A tyrosine on a helix, with small and nonpolar side chains nearby and an arginine two turns along, marked the site for this nanobody. The target was a CdiI immunity protein domain-containing protein from Pseudomonas. All structures and binding outcomes here were computed, not measured.

Target sequence: MKKIYEIVDIKNLLFVFDIENTHDMERERLIAEKNVNDPQQLTELFDTLLKPEFYEYTDTEQESLIGTVHHFLMTNDSFDLVFNRMTTYFGQEVADRPYFMGVLLRCLTKYRNEKKDFGQ

Starting nanobody: DVQLVESGGGLVQPGGSLRLSCAASGFFDLAPTKGWFRQAPGKEREFIGAINSEDGSTYYAISERGRFTISRDNSKNTLYLQMNSLRPEDTAVYYCAATFDDLDSGFSASDFDYWGQGTLVTVSS

Predicted structure:
Amino acid sequence: MKKIYEIVDIKNLLFVFDIENTHDMERERLIAEKNVNDPQQLTELFDTLLKPEFYEYTDTEQESLIGTVHHFLMTNDSFDLVFNRMTTYFGQEVADRPYFMGVLLRCLTKYRNEKKDFGQ
Amino acid sequence: DVQLVESGGGLVQPGGSLRLSCAASGFFDLAPTKGWFRQAPGKEREFIGAINSEDGSTYYAISERGRFTISRDNSKNTLYLQMNSLRPEDTAVYYCAATFDDLDSGFSASDFDYWGQGTLVTVSS
């Protein structure tokens, strides 16, 4: 069965950073303080805020999300359908979208491997 | 465009040495596992060795142990393959490859998604 990749699934995953996701002031401050154009600081944001959300997805959905990010990176997508449709608490604009997505891909792959190691 | 670019290939005499380089640009420098493969005429791609970009751990095919060394520069965006005691059977196209999988064993060509175009090494009298 052929897999169909939906770029909107990336936007939905990143909803944790969207200004419409009103959680608490400390979370919003944390997002605003990090430089999302620095791969180490972006990794820290993903580890803290995205990783728990990712673990709420099923095994199949996690695999699909990783495959989706990979697919659109490999086909040189602009990611306009992700970034133009959200307004975030980020303190900066994302300067290099493929690089941002590369950090995301590295993080999601790491989280999935860690989950398998602990038996989930 | 982002890419992996090999360089340093050429003609060398048996017993000689060569140092190959692989430059990663764009998001490819984020890949946690990078490695070297080679393909001799009429053969499948053969694993040489790999490096984990975070901790620097290296992994080598058993057949290449002791002659080849993988290293990287301080920026971590250039990967090297030092090849010593070269033999005619080392003649091949050498490829740099990368994957976002955090591999530590069982390295095959199918585990790597990103490939350079290759650099030719010829070992001949």

Numbering is sequential along each chain, without an antibody scheme. Edited residues belong to the binder, and the partners they touch belong to the target. Each design was made from the best so far, called the template.

## Design 1: Two CDR3 neighbours

Asp113His/Tyr114Lys replaced two residues that hydrogen-bonded to the target's His70, the tyrosine also resting against Met74. The design scored level with the template, which was kept. His113 still leaned on His70, while Lys114 found no lasting partner. The binder's Phe28 and Phe100 picked up Met74, perhaps offsetting the lost hydrogen bonds.

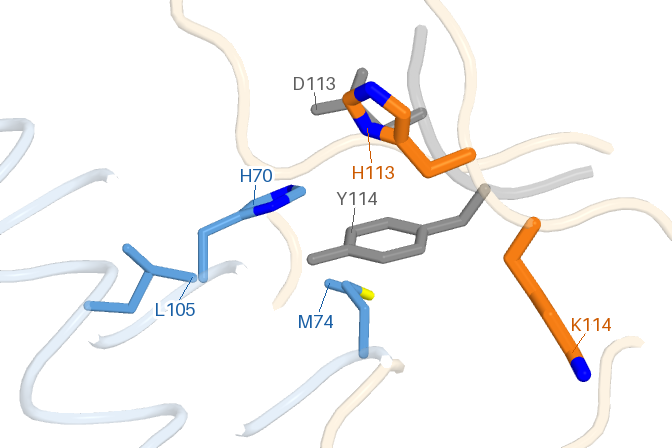
Asp113His/Tyr114Lys, with old side chains in gray, new ones in orange, and target His70, Met74 and Leu105 in blue. The close-ups each come from a single predicted structure, whose polar contacts are dashed; the discussion ignores those that don't recur across predictions.

## Design 2: A leucine and two rings

Leu30Asp/Phe100Val/Tyr114Gln altered three packing residues: Leu30 of CDR1 lay on Tyr99, Gly102 and Val103, Phe100 of CDR3 on Leu105 and Arg106, and Tyr114 on Met74. It scored far below the template. No reliable pose emerged, plausibly because so much nonpolar surface went at once.

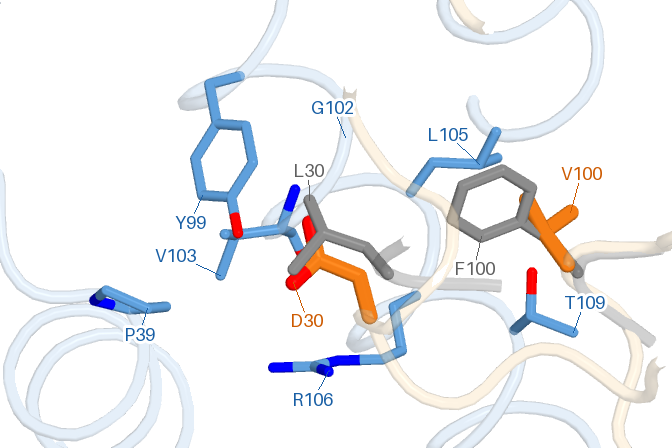
Leu30Asp and Phe100Val, overlaid on the earlier pose, near target Tyr99, Val103, Leu105 and Arg106.

## Design 3: Positions 26, 30 and 114

Gly26Val/Leu30Ser/Tyr114Met changed the same leucine and tyrosine, plus a CDR1 glycine that grazed Tyr99. By the model, this design was much less likely to bind. Its placement was uncertain, so poorer coverage of Tyr99 and Val103 by the small serine was only one possible cause.

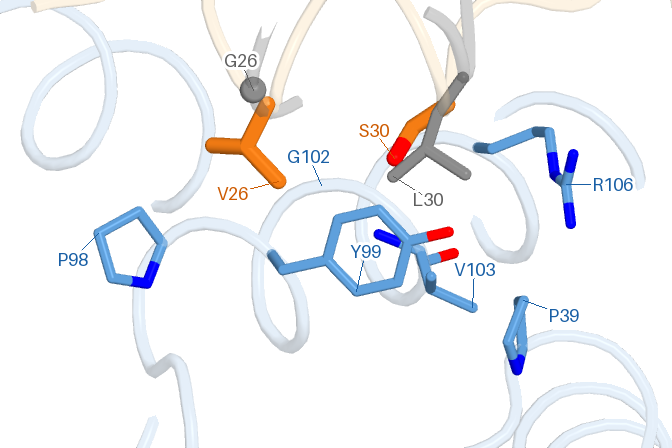
Leu30Ser and Gly26Val beside target Pro98, Tyr99, Gly102 and Val103.

## Design 4: Within CDR1

Gly26Ser/Phe27Asp/Leu30Ile changed three neighbours of the target's Tyr99, including Phe27, which also covered Leu73 and Pro98. The design underperformed badly in silico and could not be placed with confidence. Burying a carboxylate in that nonpolar patch would probably be costly, though the other edits may have contributed.

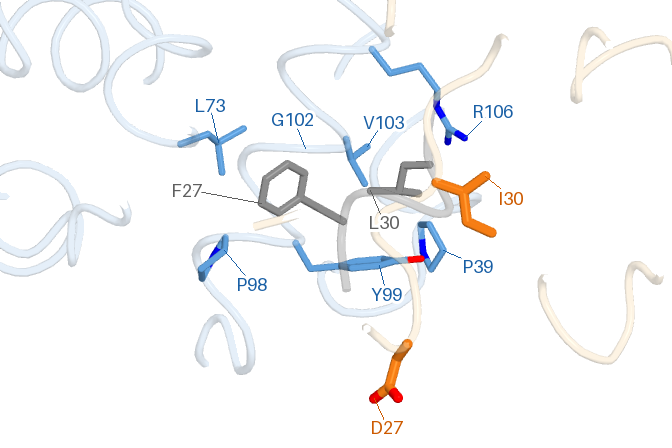
Leu30Ile and Phe27Asp, superimposed on the earlier pose, with target Leu73, Pro98, Tyr99 and Val103.

## Design 5: A CDR3 aspartate

Asp102Ile replaced a residue that only brushed the target's Asn113. This design scored above the template and took its place. Ile102 packed against Thr109 and Asn113, suggesting that a branched hydrocarbon suited this stretch of helix better than a strongly hydrated carboxylate.

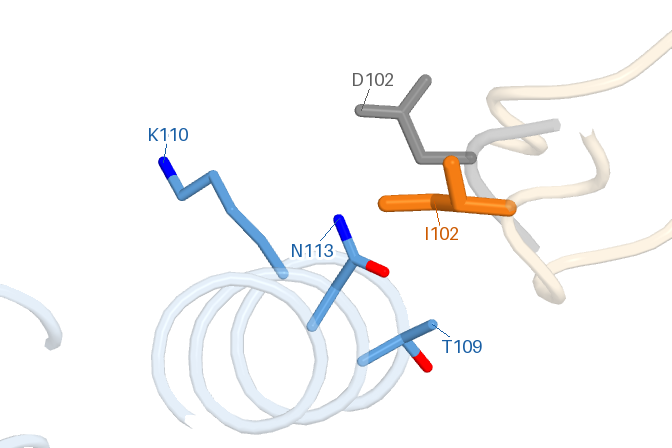
Asp102Ile with target Thr109, Lys110 and Asn113.

## Design 6: Moving acidic groups

Glu54Ser/Ile102Glu/Asp113Gly removed a CDR2 glutamate that skimmed Arg106 and Lys110, the isoleucine on Thr109 and Asn113, and the aspartate bonded to His70. The model rated it less likely to bind than the template. Ser54 and Glu102 held no stable contacts, and Gly113 hardly reached His70, although the binder's Tyr114 now packed there. Losing either the isoleucine's packing or the aspartate's hydrogen bond could have explained the drop.

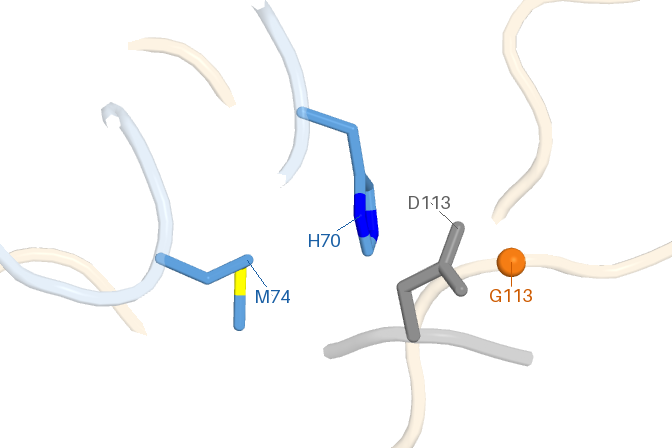
Asp113Gly near target His70 and Met74.

## Design 7: Smaller nonpolar side chains

Phe27Leu/Phe100Val/Ile102Val trimmed the ring on Leu73, Pro98 and Tyr99, the ring on Gly102, Leu105 and Arg106, and the isoleucine on Thr109 and Asn113. The result scored far below the template, without a trustworthy pose. All three positions stayed nonpolar, so size and shape apparently mattered too.

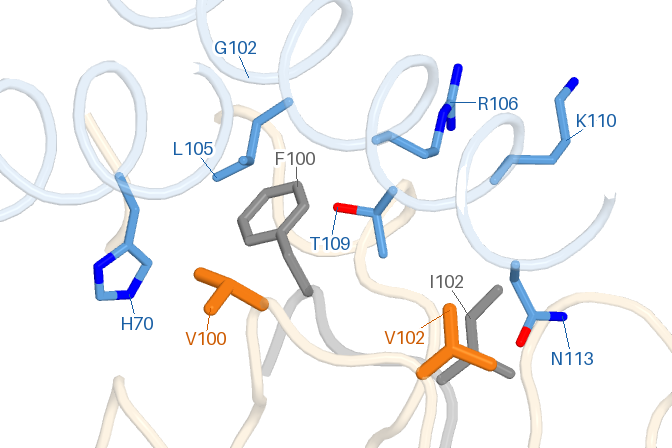
Phe100Val and Ile102Val, laid over the earlier pose, near target Leu105, Arg106, Thr109 and Asn113.

## Design 8: Isoleucines for phenylalanines

Phe27Ile/Glu54Gln/Phe100Ile exchanged the same two packing rings and neutralized the glutamate at the fringe of Arg106 and Lys110. In silico, it underperformed by a wide margin. No dependable pose was available to explain this, but branched chains may have been poor substitutes for flat aromatic faces.

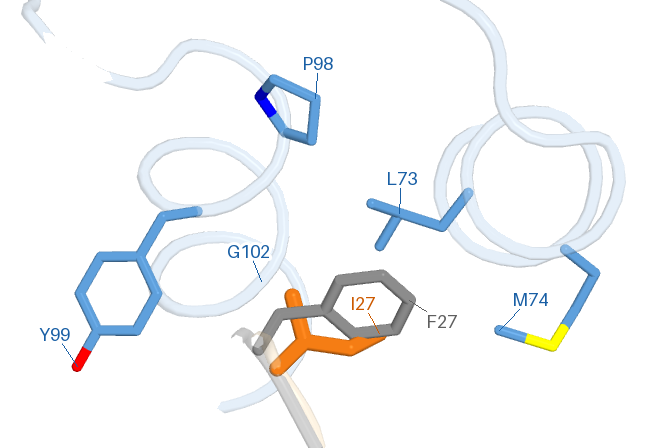
Phe27Ile among target Leu73, Met74, Pro98 and Tyr99.

## Design 9: An indole and two amides

Phe27Trp/Leu30Gln/Asp101Gln changed the ring on Leu73, Pro98 and Tyr99, the leucine on Tyr99, Gly102 and Val103, and a CDR3 aspartate that grazed Thr109. It outperformed the template in silico, and all three edits were carried forward.

Trp27 kept the old ring's partners and also reached Met74. Gln30 preserved the leucine's packing while hydrogen-bonding to Tyr99 and Arg106, whereas Gln101 had no regular partner. Elsewhere on the binder, Ser53 gained a hydrogen bond to Arg106, Phe100 left Gly102, and Asp113 stopped packing against His70. The broader ring and new polar contacts were plausible contributors, but no edit was isolated.

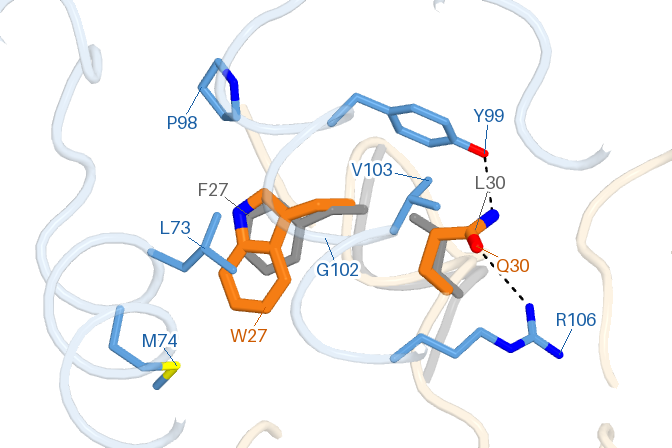
Leu30Gln and Phe27Trp with target Leu73, Met74, Tyr99, Val103 and Arg106.

## Design 10: Positions 26, 100 and 102

Gly26Asp/Phe100Leu/Ile102Tyr replaced the glycine near Tyr99, the ring on Leu105 and Arg106, and the isoleucine on Thr109 and Asn113. Binding became far less likely, by the model, and no convincing pose formed. The added charge, the missing ring or the bulky tyrosine could each have been responsible.

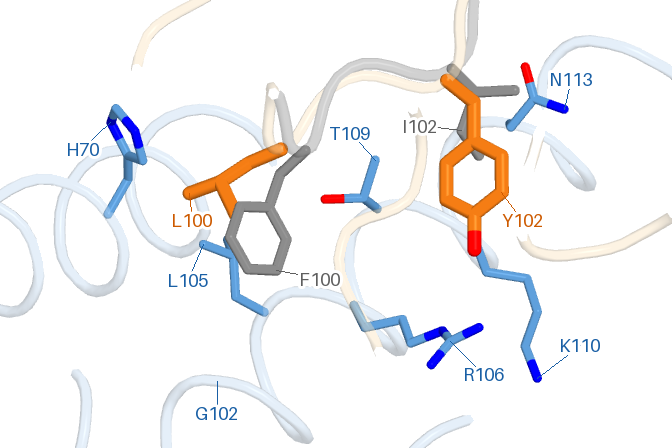
Phe100Leu and Ile102Tyr, placed on the earlier pose, beside target Leu105, Arg106, Thr109 and Asn113.

## Design 11: Two conservative edits

Glu54Asp/Tyr114Phe shortened a glutamate that by now formed a salt bridge with Arg106, and took the hydroxyl from a tyrosine that no longer held a steady contact. It scored about the same as the template and was not adopted. Asp54 kept the salt bridge and Phe114 settled against Met74, with no evident net benefit.

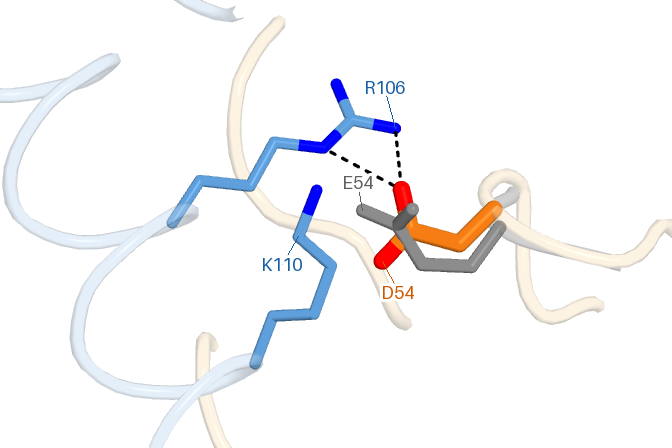
Glu54Asp near target Arg106 and Lys110.

## Design 12: Positions 28 and 54

Phe28Leu/Glu54Asp paired the same shortening of Arg106's partner with an edit to a CDR1 ring that lacked a stable target contact. By the model this design was more likely to bind, and it became the template. Leu28 also stayed clear of the target, and Asp54 retained the salt bridge. The binder's Phe100 gained a backbone hydrogen bond to Thr109, and its Asp113 packed against His70 again. The edited residues' own contacts did not explain the gain; a subtle shift in the loops might have.

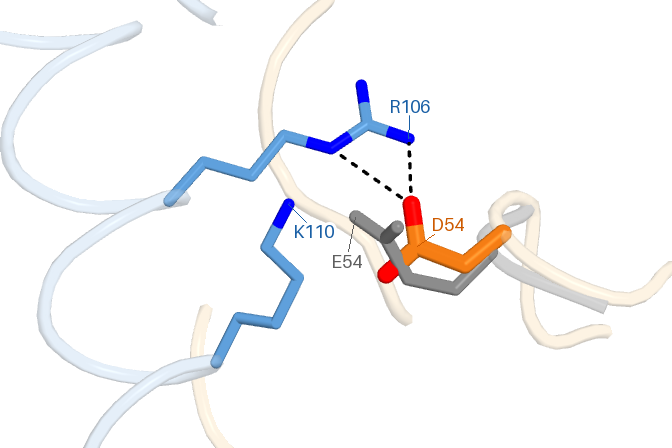
Glu54Asp in this design, with target Arg106 and Lys110.

## Design 13: The CDR1 tryptophan

Trp27Glu put an acid in place of the indole lying on Leu73, Pro98 and Tyr99. With this edit alone, the design scored far below the template and lost any reliable pose. The patch probably needed broad nonpolar cover and offered little to compensate for desolvating a charge.

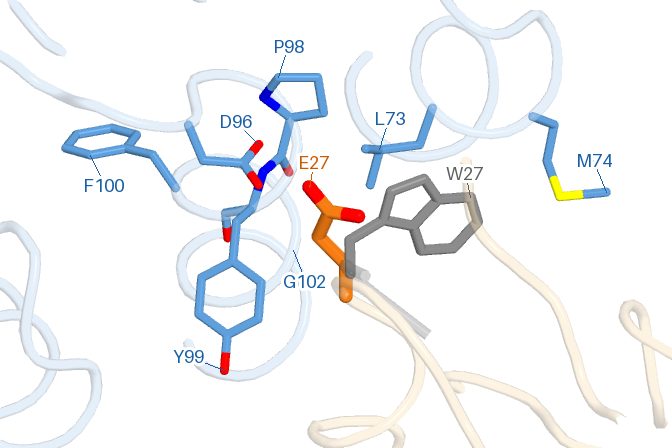
Trp27Glu, overlaid on the earlier pose, among target Leu73, Asp96, Pro98 and Tyr99.

## Design 14: Positions 30, 31 and 102

Gln30Leu/Ala31Ile/Ile102Asp replaced the glutamine bonded to Tyr99 and Arg106, an alanine without a regular partner, and the isoleucine on Asn113. The design underperformed the template in silico. Leu30 kept the packing but lost the hydrogen bonds, Ile31 engaged nothing steadily, and Asp102 merely brushed Asn113. The bonds from the binder's Ser53 to Arg106 and its Phe100 backbone to Thr109 also vanished. A thinner polar network and reduced packing at position 102 may both have counted.

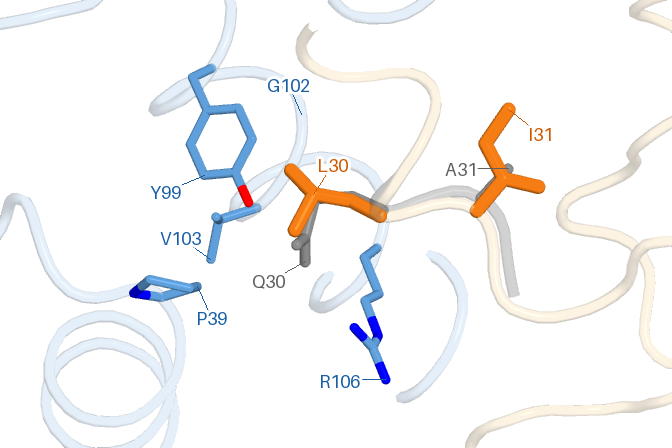
Gln30Leu and Ala31Ile near target Tyr99, Gly102, Val103 and Arg106.

## Design 15: A ring and a proline

Trp27Phe/Pro32Ala shrank the ring on Leu73, Pro98 and Tyr99 and removed a CDR1 proline that lightly touched Arg106. It scored below the template. Phe27 held Leu73 and Pro98 but not Tyr99, and Ala32 made no lasting contact. The binder's Phe100 and Ile102 gained packing on Gly102 and Thr109, respectively, but the hydrogen bonds from its Ser53 and Phe100 backbone were lost. A smaller ring or a looser loop could have accounted for the decline.

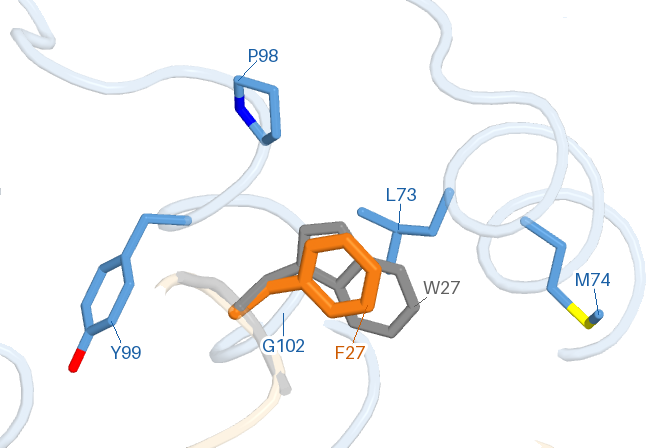
Trp27Phe with target Leu73, Met74, Pro98 and Tyr99.

## What this target wants

The best was design 12, which scored far above the start and had a moderately confident predicted interface. It carried Phe27Trp/Phe28Leu/Leu30Gln/Glu54Asp/Asp101Gln/Asp102Ile.

Final nanobody: DVQLVESGGGLVQPGGSLRLSCAASGWLDQAPTKGWFRQAPGKEREFIGAINSDDGSTYYAISERGRFTISRDNSKNTLYLQMNSLRPEDTAVYYCAATFQILDSGFSASDFDYWGQGTLVTVSS

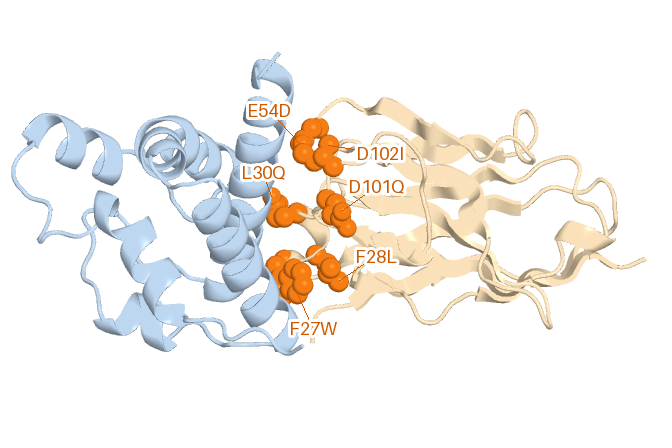
The final complex, with the target in pale blue, the binder in pale orange, and side chains changed from the start as orange spheres.

The predictions favored aromatic rings at two binder positions: 27, preferably tryptophan, over the target's Leu73, Pro98 and Tyr99, and 100, as phenylalanine, against Leu105 and Arg106. Around these they favored polar partners for the target's tyrosine and arginine. The binder's Asp29 and Gln30 bonded to Tyr99, while Gln30, Ser53 and an acid at 54 engaged Arg106. Binder position 102 did better with isoleucine than aspartate beside Asn113, whereas 113 and 114, near His70 and Met74, tolerated some change.

The clearest thing to avoid was an acid at binder position 27. Every design with an aliphatic residue at 27 or 100, or with aspartate, serine or isoleucine at 30, was also far less likely to bind by the model, although those edits always came with others.